The nanobody in this post covers a mostly helical surface near the start of the target chain, where aliphatic and aromatic side chains lie alongside a few polar ones. The target is 3-hydroxybutyryl-CoA dehydrogenase, possibly just one domain of it. Every structure and binding effect described here is computed, and nothing has been measured.

Target sequence: MGPFELNDAVGIDIGFNVFKTLYEGYKDPKFRPPLLMEKMVQAGDLGKKTGKGWYDYTSGEKKPRKDLNL

Starting nanobody: QVQLQESGGGLVQPGGSLRLSCAASGFTGYFLGLGWFRQAPGKEREFVAASLPLVGRTNYADSVKGRFTISTDNAKNTVYLQMNSLNSGDTAVYYCAAQKKFSIHERDERDYDYWGQGTQVTVSS

Modelled complex:
Amino acid sequence: MGPFELNDAVGIDIGFNVFKTLYEGYKDPKFRPPLLMEKMVQAGDLGKKTGKGWYDYTSGEKKPRKDLNL
Amino acid sequence: QVQLQESGGGLVQPGGSLRLSCAASGFTGYFLGLGWFRQAPGKEREFVAASLPLVGRTNYADSVKGRFTISTDNAKNTVYLQMNSLNSGDTAVYYCAAQKKFSIHERDERDYDYWGQGTQVTVSS
Repeated sequence: MGPFELNDAVGIDIGFNVFKTLYEGYKDPKFRPPLLMEKMVQAGDLGKKTGKGWYDYTSGEKKPRKDLNL
Repeated sequence: QVQLQESGGGLVQPGGSLRLSCAASGFTGYFLGLGWFRQAPGKEREFVAASLPLVGRTNYADSVKGRFTISTDNAKNTVYLQMNSLNSGDTAVYYCAAQKKFSIHERDERDYDYWGQGTQVTVSS
């Protein structure tokens, strides 16, 4: 299970807060939350629990998101 | 109740390798912080390695860097420690540990709430 799939399983909101906590603690730019992660939280795309995150789960299977500009 | 169980310890010759495993039970989520610590007779328990799987971060004690590799199988709630080029200074009881809540202080044993019983690693002289 890769980090994006793990993030979807845990929750995008939780992952966003983990990055924020690391950034605030270390002041290292590599821990700055990705902009797309913040936008997904704002849109309510929080991973498996909401049906969409980094991947699309609305079919019941992990599928690529066609509506993400990545 | 969350339980961690180590396995894979044993007797090995200098220069040899071992792979430790740590399986979690009684937990239905995913650990955000996982670590390995060790304690040699008459010494304090010391940090060995840590993994923060969500951000892909690993951290190692200087004494093991380049020789040990921590890894995780998040689907199985399992953490591993591959130990190569073992020497007598590596003889210890090895403990896996997990954070109850996320902490950036992955080297600090006080931020780990779940601990295994330990597995003995002995490097023969």

Residues are numbered sequentially along each chain, not by an antibody scheme. Each candidate is built on the running best, initially the starting nanobody, and compared with it.

## Candidate 1: positions 30 and 104

Per the model, Y to L at position 30 together with I to F at position 104 probably impairs recognition of the target severely. The binder's Y30, in CDR1, lies against target M1, L6, A9 and V10. Its I104, in CDR3, touches target T21, L22, G25 and Y26, with a backbone hydrogen bond to Y26. One substitution removes a ring and the other adds one, but the pair yields no reliable pose, and neither can be blamed alone.

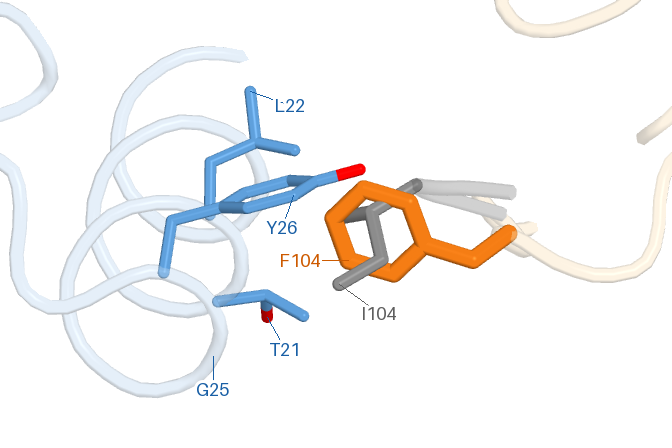
I to F at position 104 beside target T21, L22, G25 and Y26, with the old side chain gray, the new one orange and target residues blue. These views use one predicted model apiece and draw its polar contacts as dashes; the text counts only contacts that most of the models share.

## Candidate 2: positions 30 and 52

Introduced together, Y to W at position 30 and L to N at position 52 compromise predicted affinity. Tryptophan asks for more room than tyrosine against target L6, A9 and V10. In CDR2, asparagine puts a polar amide where leucine grazes target L22. Either could be responsible, and the model cannot place this binder with confidence.

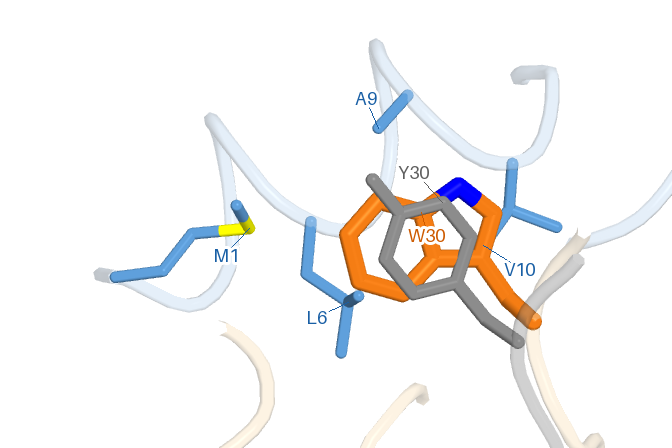
Y to W at position 30, with target M1, L6, A9 and V10.

## Candidate 3: positions 57 and 111

With R to L at position 57 and D to E at position 111, predicted affinity stays about level with the running best. The binder's R57, in CDR2, rests on target F31 but holds its positive charge close to target K30. Leucine keeps the F31 contact and drops the charge. Position 111, in CDR3, makes no lasting contact either way, while binder I104 loses its packing against target Y26. Any relief from repulsion may be small or offset, and the substitutions are not kept.

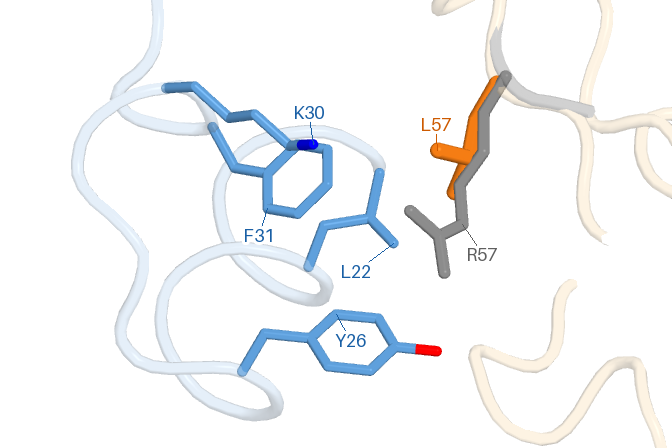
R to L at position 57, with target L22, Y26, K30 and F31.

## Candidate 4: position 53

For P to F at position 53, the computed call is much worse. The binder's P53, in CDR2, only brushes target L6, and with phenylalanine no dependable pose emerges. Proline restricts the backbone, so it may matter more for shaping the loop than for touching the target.

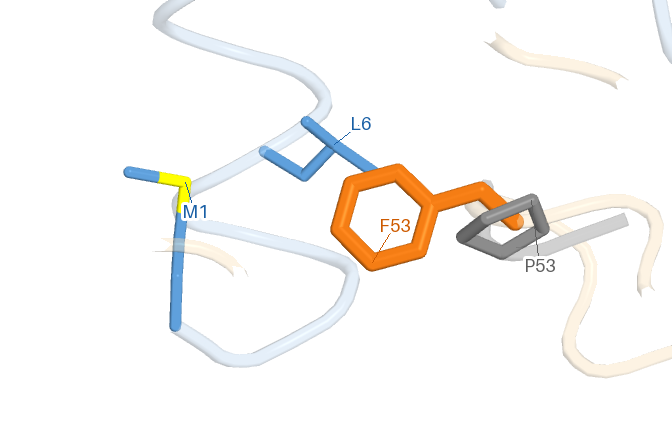
P to F at position 53, with the variant laid onto the earlier pose beside target M1 and L6.

## Candidate 5: position 55

Following V to F at position 55, modelled affinity falls sharply. The binder's V55, in CDR2, nestles against target F19 and L22. Phenylalanine is also hydrophobic, but the model finds no convincing placement for the variant. A plausible reading is that this spot has room for a compact side chain and not a ring.

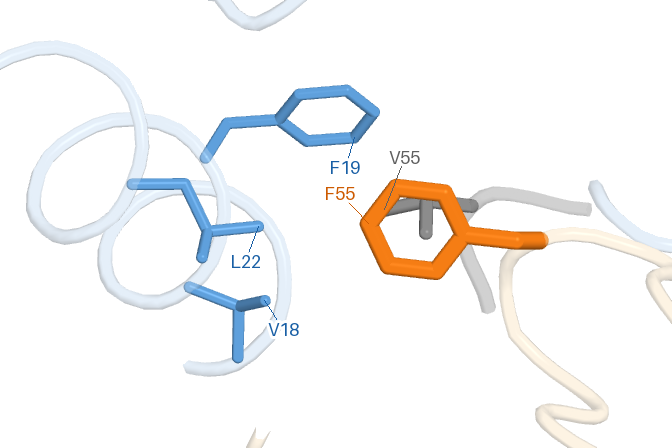
V to F at position 55, with target V18, F19 and L22.

## Candidate 6: position 52

The model suggests that L to I at position 52 enhances recognition. Leucine hardly reaches target L22, whereas isoleucine packs against it, and binder L32 gains contact with target I14. The two side chains are isomers, so the benefit presumably comes from shape: branching closer to the backbone seems to fit this hydrophobic patch better. This becomes the running best.

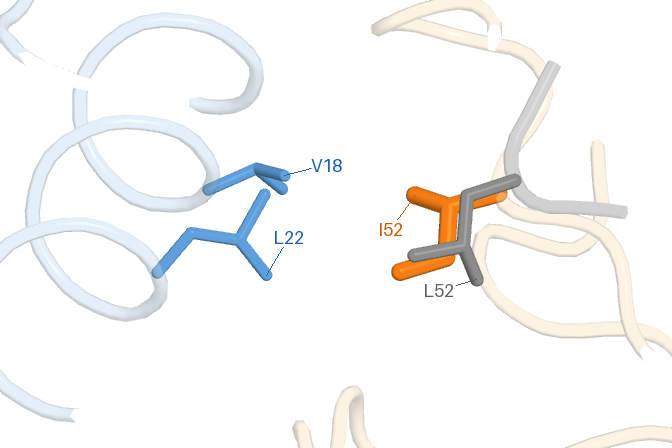
L to I at position 52, with target V18 and L22.

## Candidate 7: position 52

Putting I to S at position 52 into the binder lowers its expected affinity. Serine makes no stable contact with the target, so the packing on target L22 disappears, as does that of binder L32 on target I14. A small polar side chain apparently leaves this patch unfilled, and I52 stays.

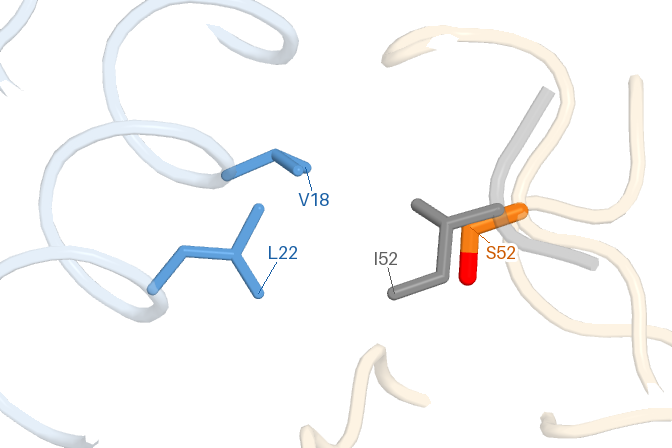
I to S at position 52, with target V18 and L22.

## Candidate 8: position 32

For L to V at position 32, the affinity forecast is a decline from the running best. In CDR1, leucine reaches target I14, while the shorter valine only skims target V10 and I14. The backbone hydrogen bond from binder I104 to target Y26 also goes, hinting that a shortfall here is felt across the interface.

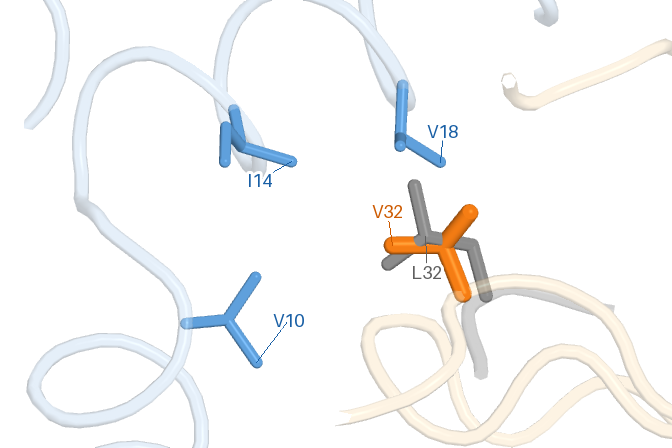
L to V at position 32, with target V10, I14 and V18.

## Candidate 9: position 106

The prediction for E to P at position 106 is far worse. The binder's E106, in CDR3, hydrogen bonds to target Y26 in the starting design. Proline has no polar side chain to offer and also constrains the backbone, which could distort the loop. With no trustworthy pose for the variant, that remains an inference.

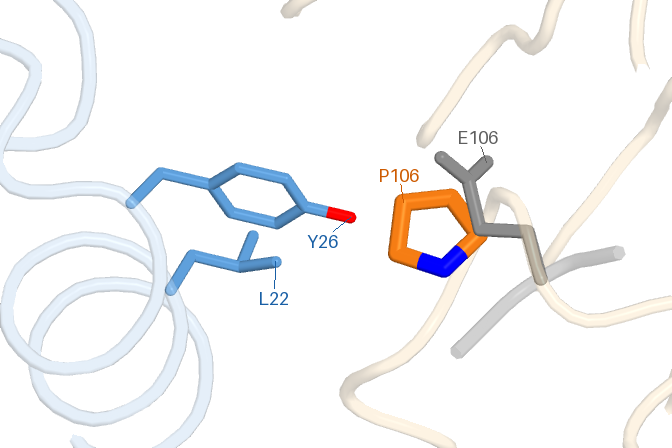
E to P at position 106, with target L22 and Y26.

## Candidate 10: position 54

After L to H at position 54, computed affinity drops steeply. In the running best, the binder's L54, in CDR2, sits against target L6, N7 and V10. Histidine brings a flat, polar ring to a largely greasy spot, and the model no longer settles on a pose. Both shape and polarity may be at fault.

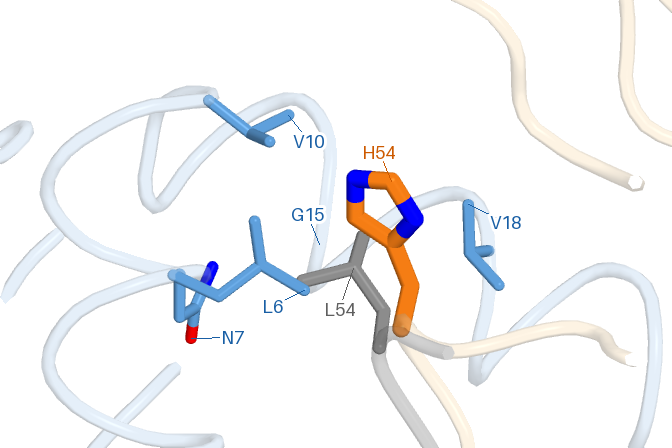
L to H at position 54, with the variant laid onto the earlier pose beside target L6, N7, V10, G15 and V18.

## Candidate 11: position 57

According to the model, R to D at position 57 probably strengthens recognition. Aspartate keeps the contact with target F31 and turns the repulsion from target K30 into a salt bridge. Binder L54 also gains a backbone hydrogen bond to target N7. Since the candidate with neutral leucine here brought no gain, an opposite charge seems to offer more than simply removing the positive one. D57 joins I52 in the running best.

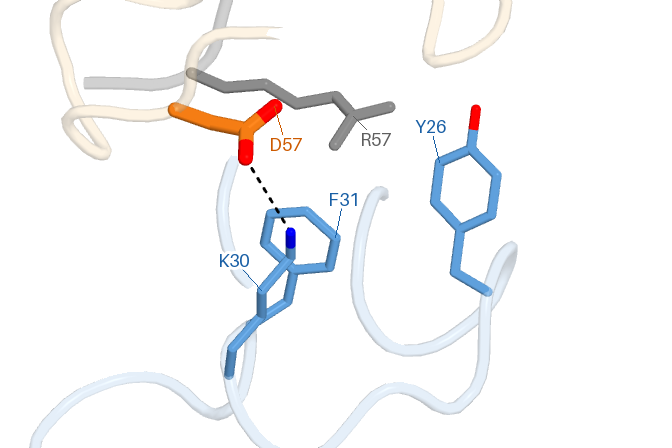
R to D at position 57, with target Y26, K30 and F31.

## Candidate 12: position 52

Introducing I to Q at position 52 badly compromises predicted affinity. Glutamine still packs against target L22, so the contacts do not explain the loss. One possibility is the cost of burying a polar amide in a hydrophobic setting, which would agree with the poor showing of serine and of the pair containing asparagine.

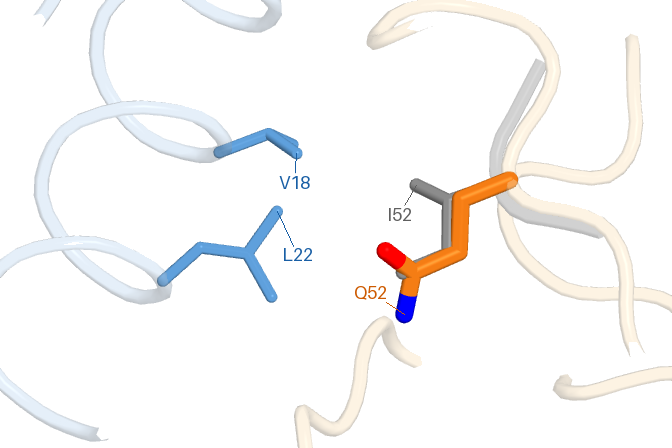
I to Q at position 52, with target V18 and L22.

## Candidate 13: position 53

With P to I at position 53, expected affinity marks a large decline from the running best. Isoleucine loses proline's faint touch on target L6, and its neighbors adjust: binder L54 picks up target I14 and binder V55 picks up target F31, but L54 loses its backbone hydrogen bond to target N7. As with phenylalanine, the likely problem is altered loop geometry, which the added contacts do not make up for.

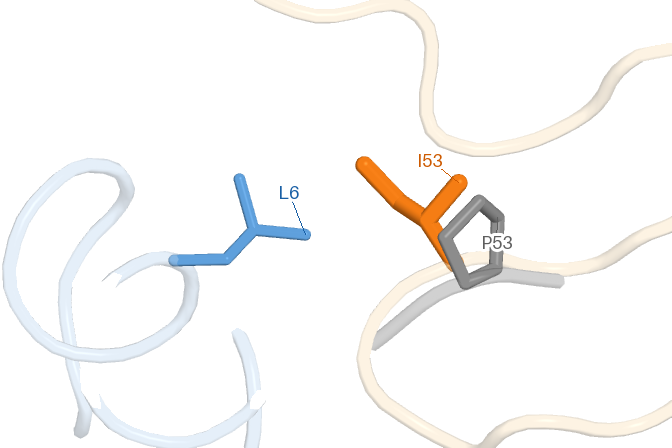
P to I at position 53, with target L6.

## Candidate 14: position 102

F to W at position 102 draws a modelled verdict of much worse. The binder's F102, in CDR3, lies across target V18, T21 and L22. With tryptophan, the binding pose moves, the new ring finds no consistent contact, and binder I104 comes away from target G25. The larger ring probably cannot fit where phenylalanine does.

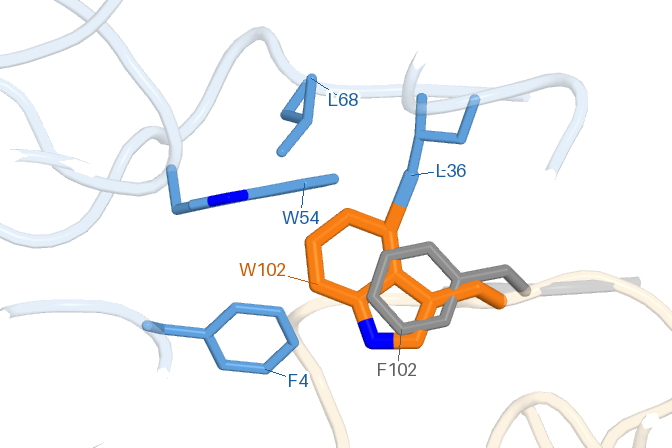
F to W at position 102, with the old binder laid onto the new pose and target F4, L36, W54 and L68 drawn.

## Candidate 15: position 104

Following I to M at position 104, predicted affinity is roughly maintained. Methionine keeps the contacts with target T21, G25 and Y26, including the backbone hydrogen bond, but gives up target L22. Binder E106 regains a hydrogen bond to target Y26 that has lapsed in the running best. The trade looks even, and I104 stays for now.

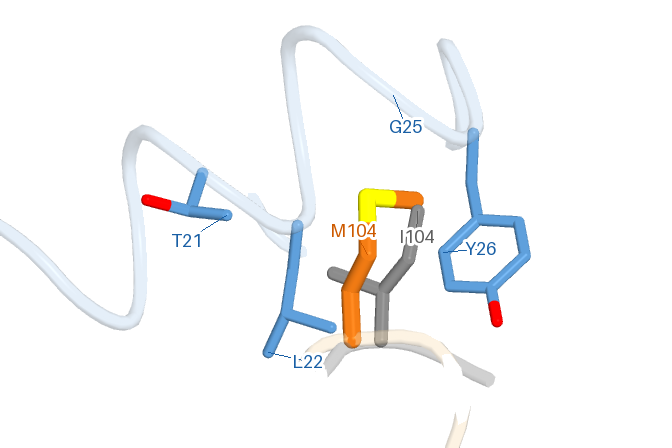
I to M at position 104, with target T21, L22, G25 and Y26.

## Candidate 16: positions 104 and 106

Per the model, I to M at position 104 combined with E to Y at position 106 probably improves recognition. Methionine makes the same contacts as before. The binder's E106 has no steady partner in the running best, whereas Y106 packs against target Y26, ring meeting ring. Because methionine alone makes little difference, tyrosine is the likely source of the gain, though it is never tried without M104. Both substitutions are carried forward.

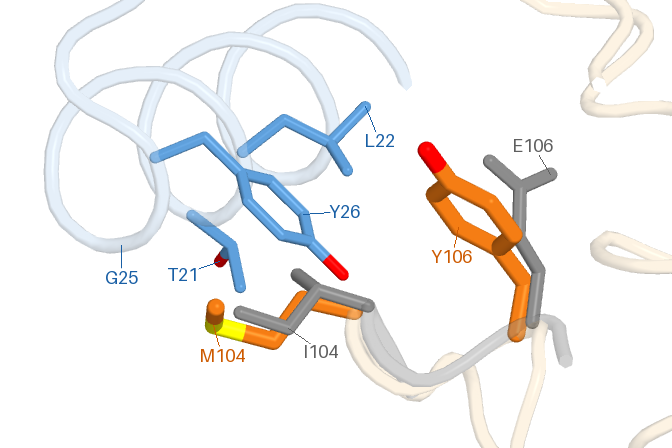
I to M at position 104 and E to Y at position 106, with target T21, L22, G25 and Y26.

## Candidate 17: positions 54 and 106

Made together, L to D at position 54 and Y to N at position 106 leave computed affinity greatly reduced. Aspartate puts a charge where leucine packs against target L6, N7 and V10, and asparagine removes the ring resting on target Y26. The resulting pose is too uncertain to read. Either substitution could hurt, and this candidate cannot separate them.

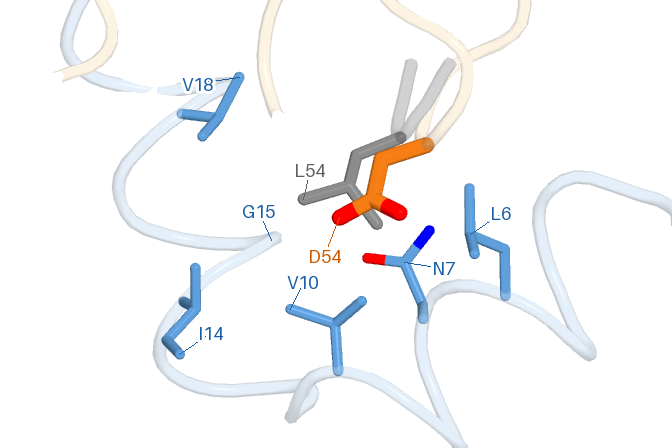
L to D at position 54, with the variant laid onto the earlier pose beside target L6, N7, V10, I14, G15 and V18.

## The overall best

Candidate 16 is the best design, carrying L to I at position 52, R to D at position 57, I to M at position 104 and E to Y at position 106. It is predicted to bind far better than the starting nanobody, with a confidently modelled interface.

Final sequence: QVQLQESGGGLVQPGGSLRLSCAASGFTGYFLGLGWFRQAPGKEREFVAASIPLVGDTNYADSVKGRFTISTDNAKNTVYLQMNSLNSGDTAVYYCAAQKKFSMHYRDERDYDYWGQGTQVTVSS

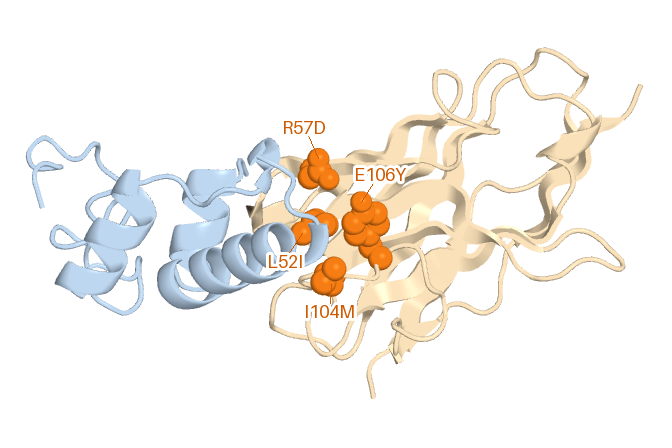
The whole final complex, with the target pale blue, the binder pale orange and the side chains that differ from the start as orange spheres.

## What this target wants

The predictions favor closely fitted hydrophobic side chains along the helical surface. At one end, binder Y30 and L54, joined by framework N74, cover the area around target L6, and the L54 backbone hydrogen bonds to target N7. In the middle, binder I52, V55 and F102 gather around target L22, calling for a branched aliphatic side chain, a compact one and a phenyl ring, respectively. Binder L32 is preferred over the shorter valine, and P53 appears to support CDR2.

At the other end, the model favors a negative charge at binder position 57, facing target K30. It accepts isoleucine or methionine at binder position 104, and, alongside methionine, prefers tyrosine at 106 against target Y26.

The predictions argue against polar side chains at binder positions 52 and 54, extra bulk at 55 and 102, replacing the proline at 53, and introducing one at 106.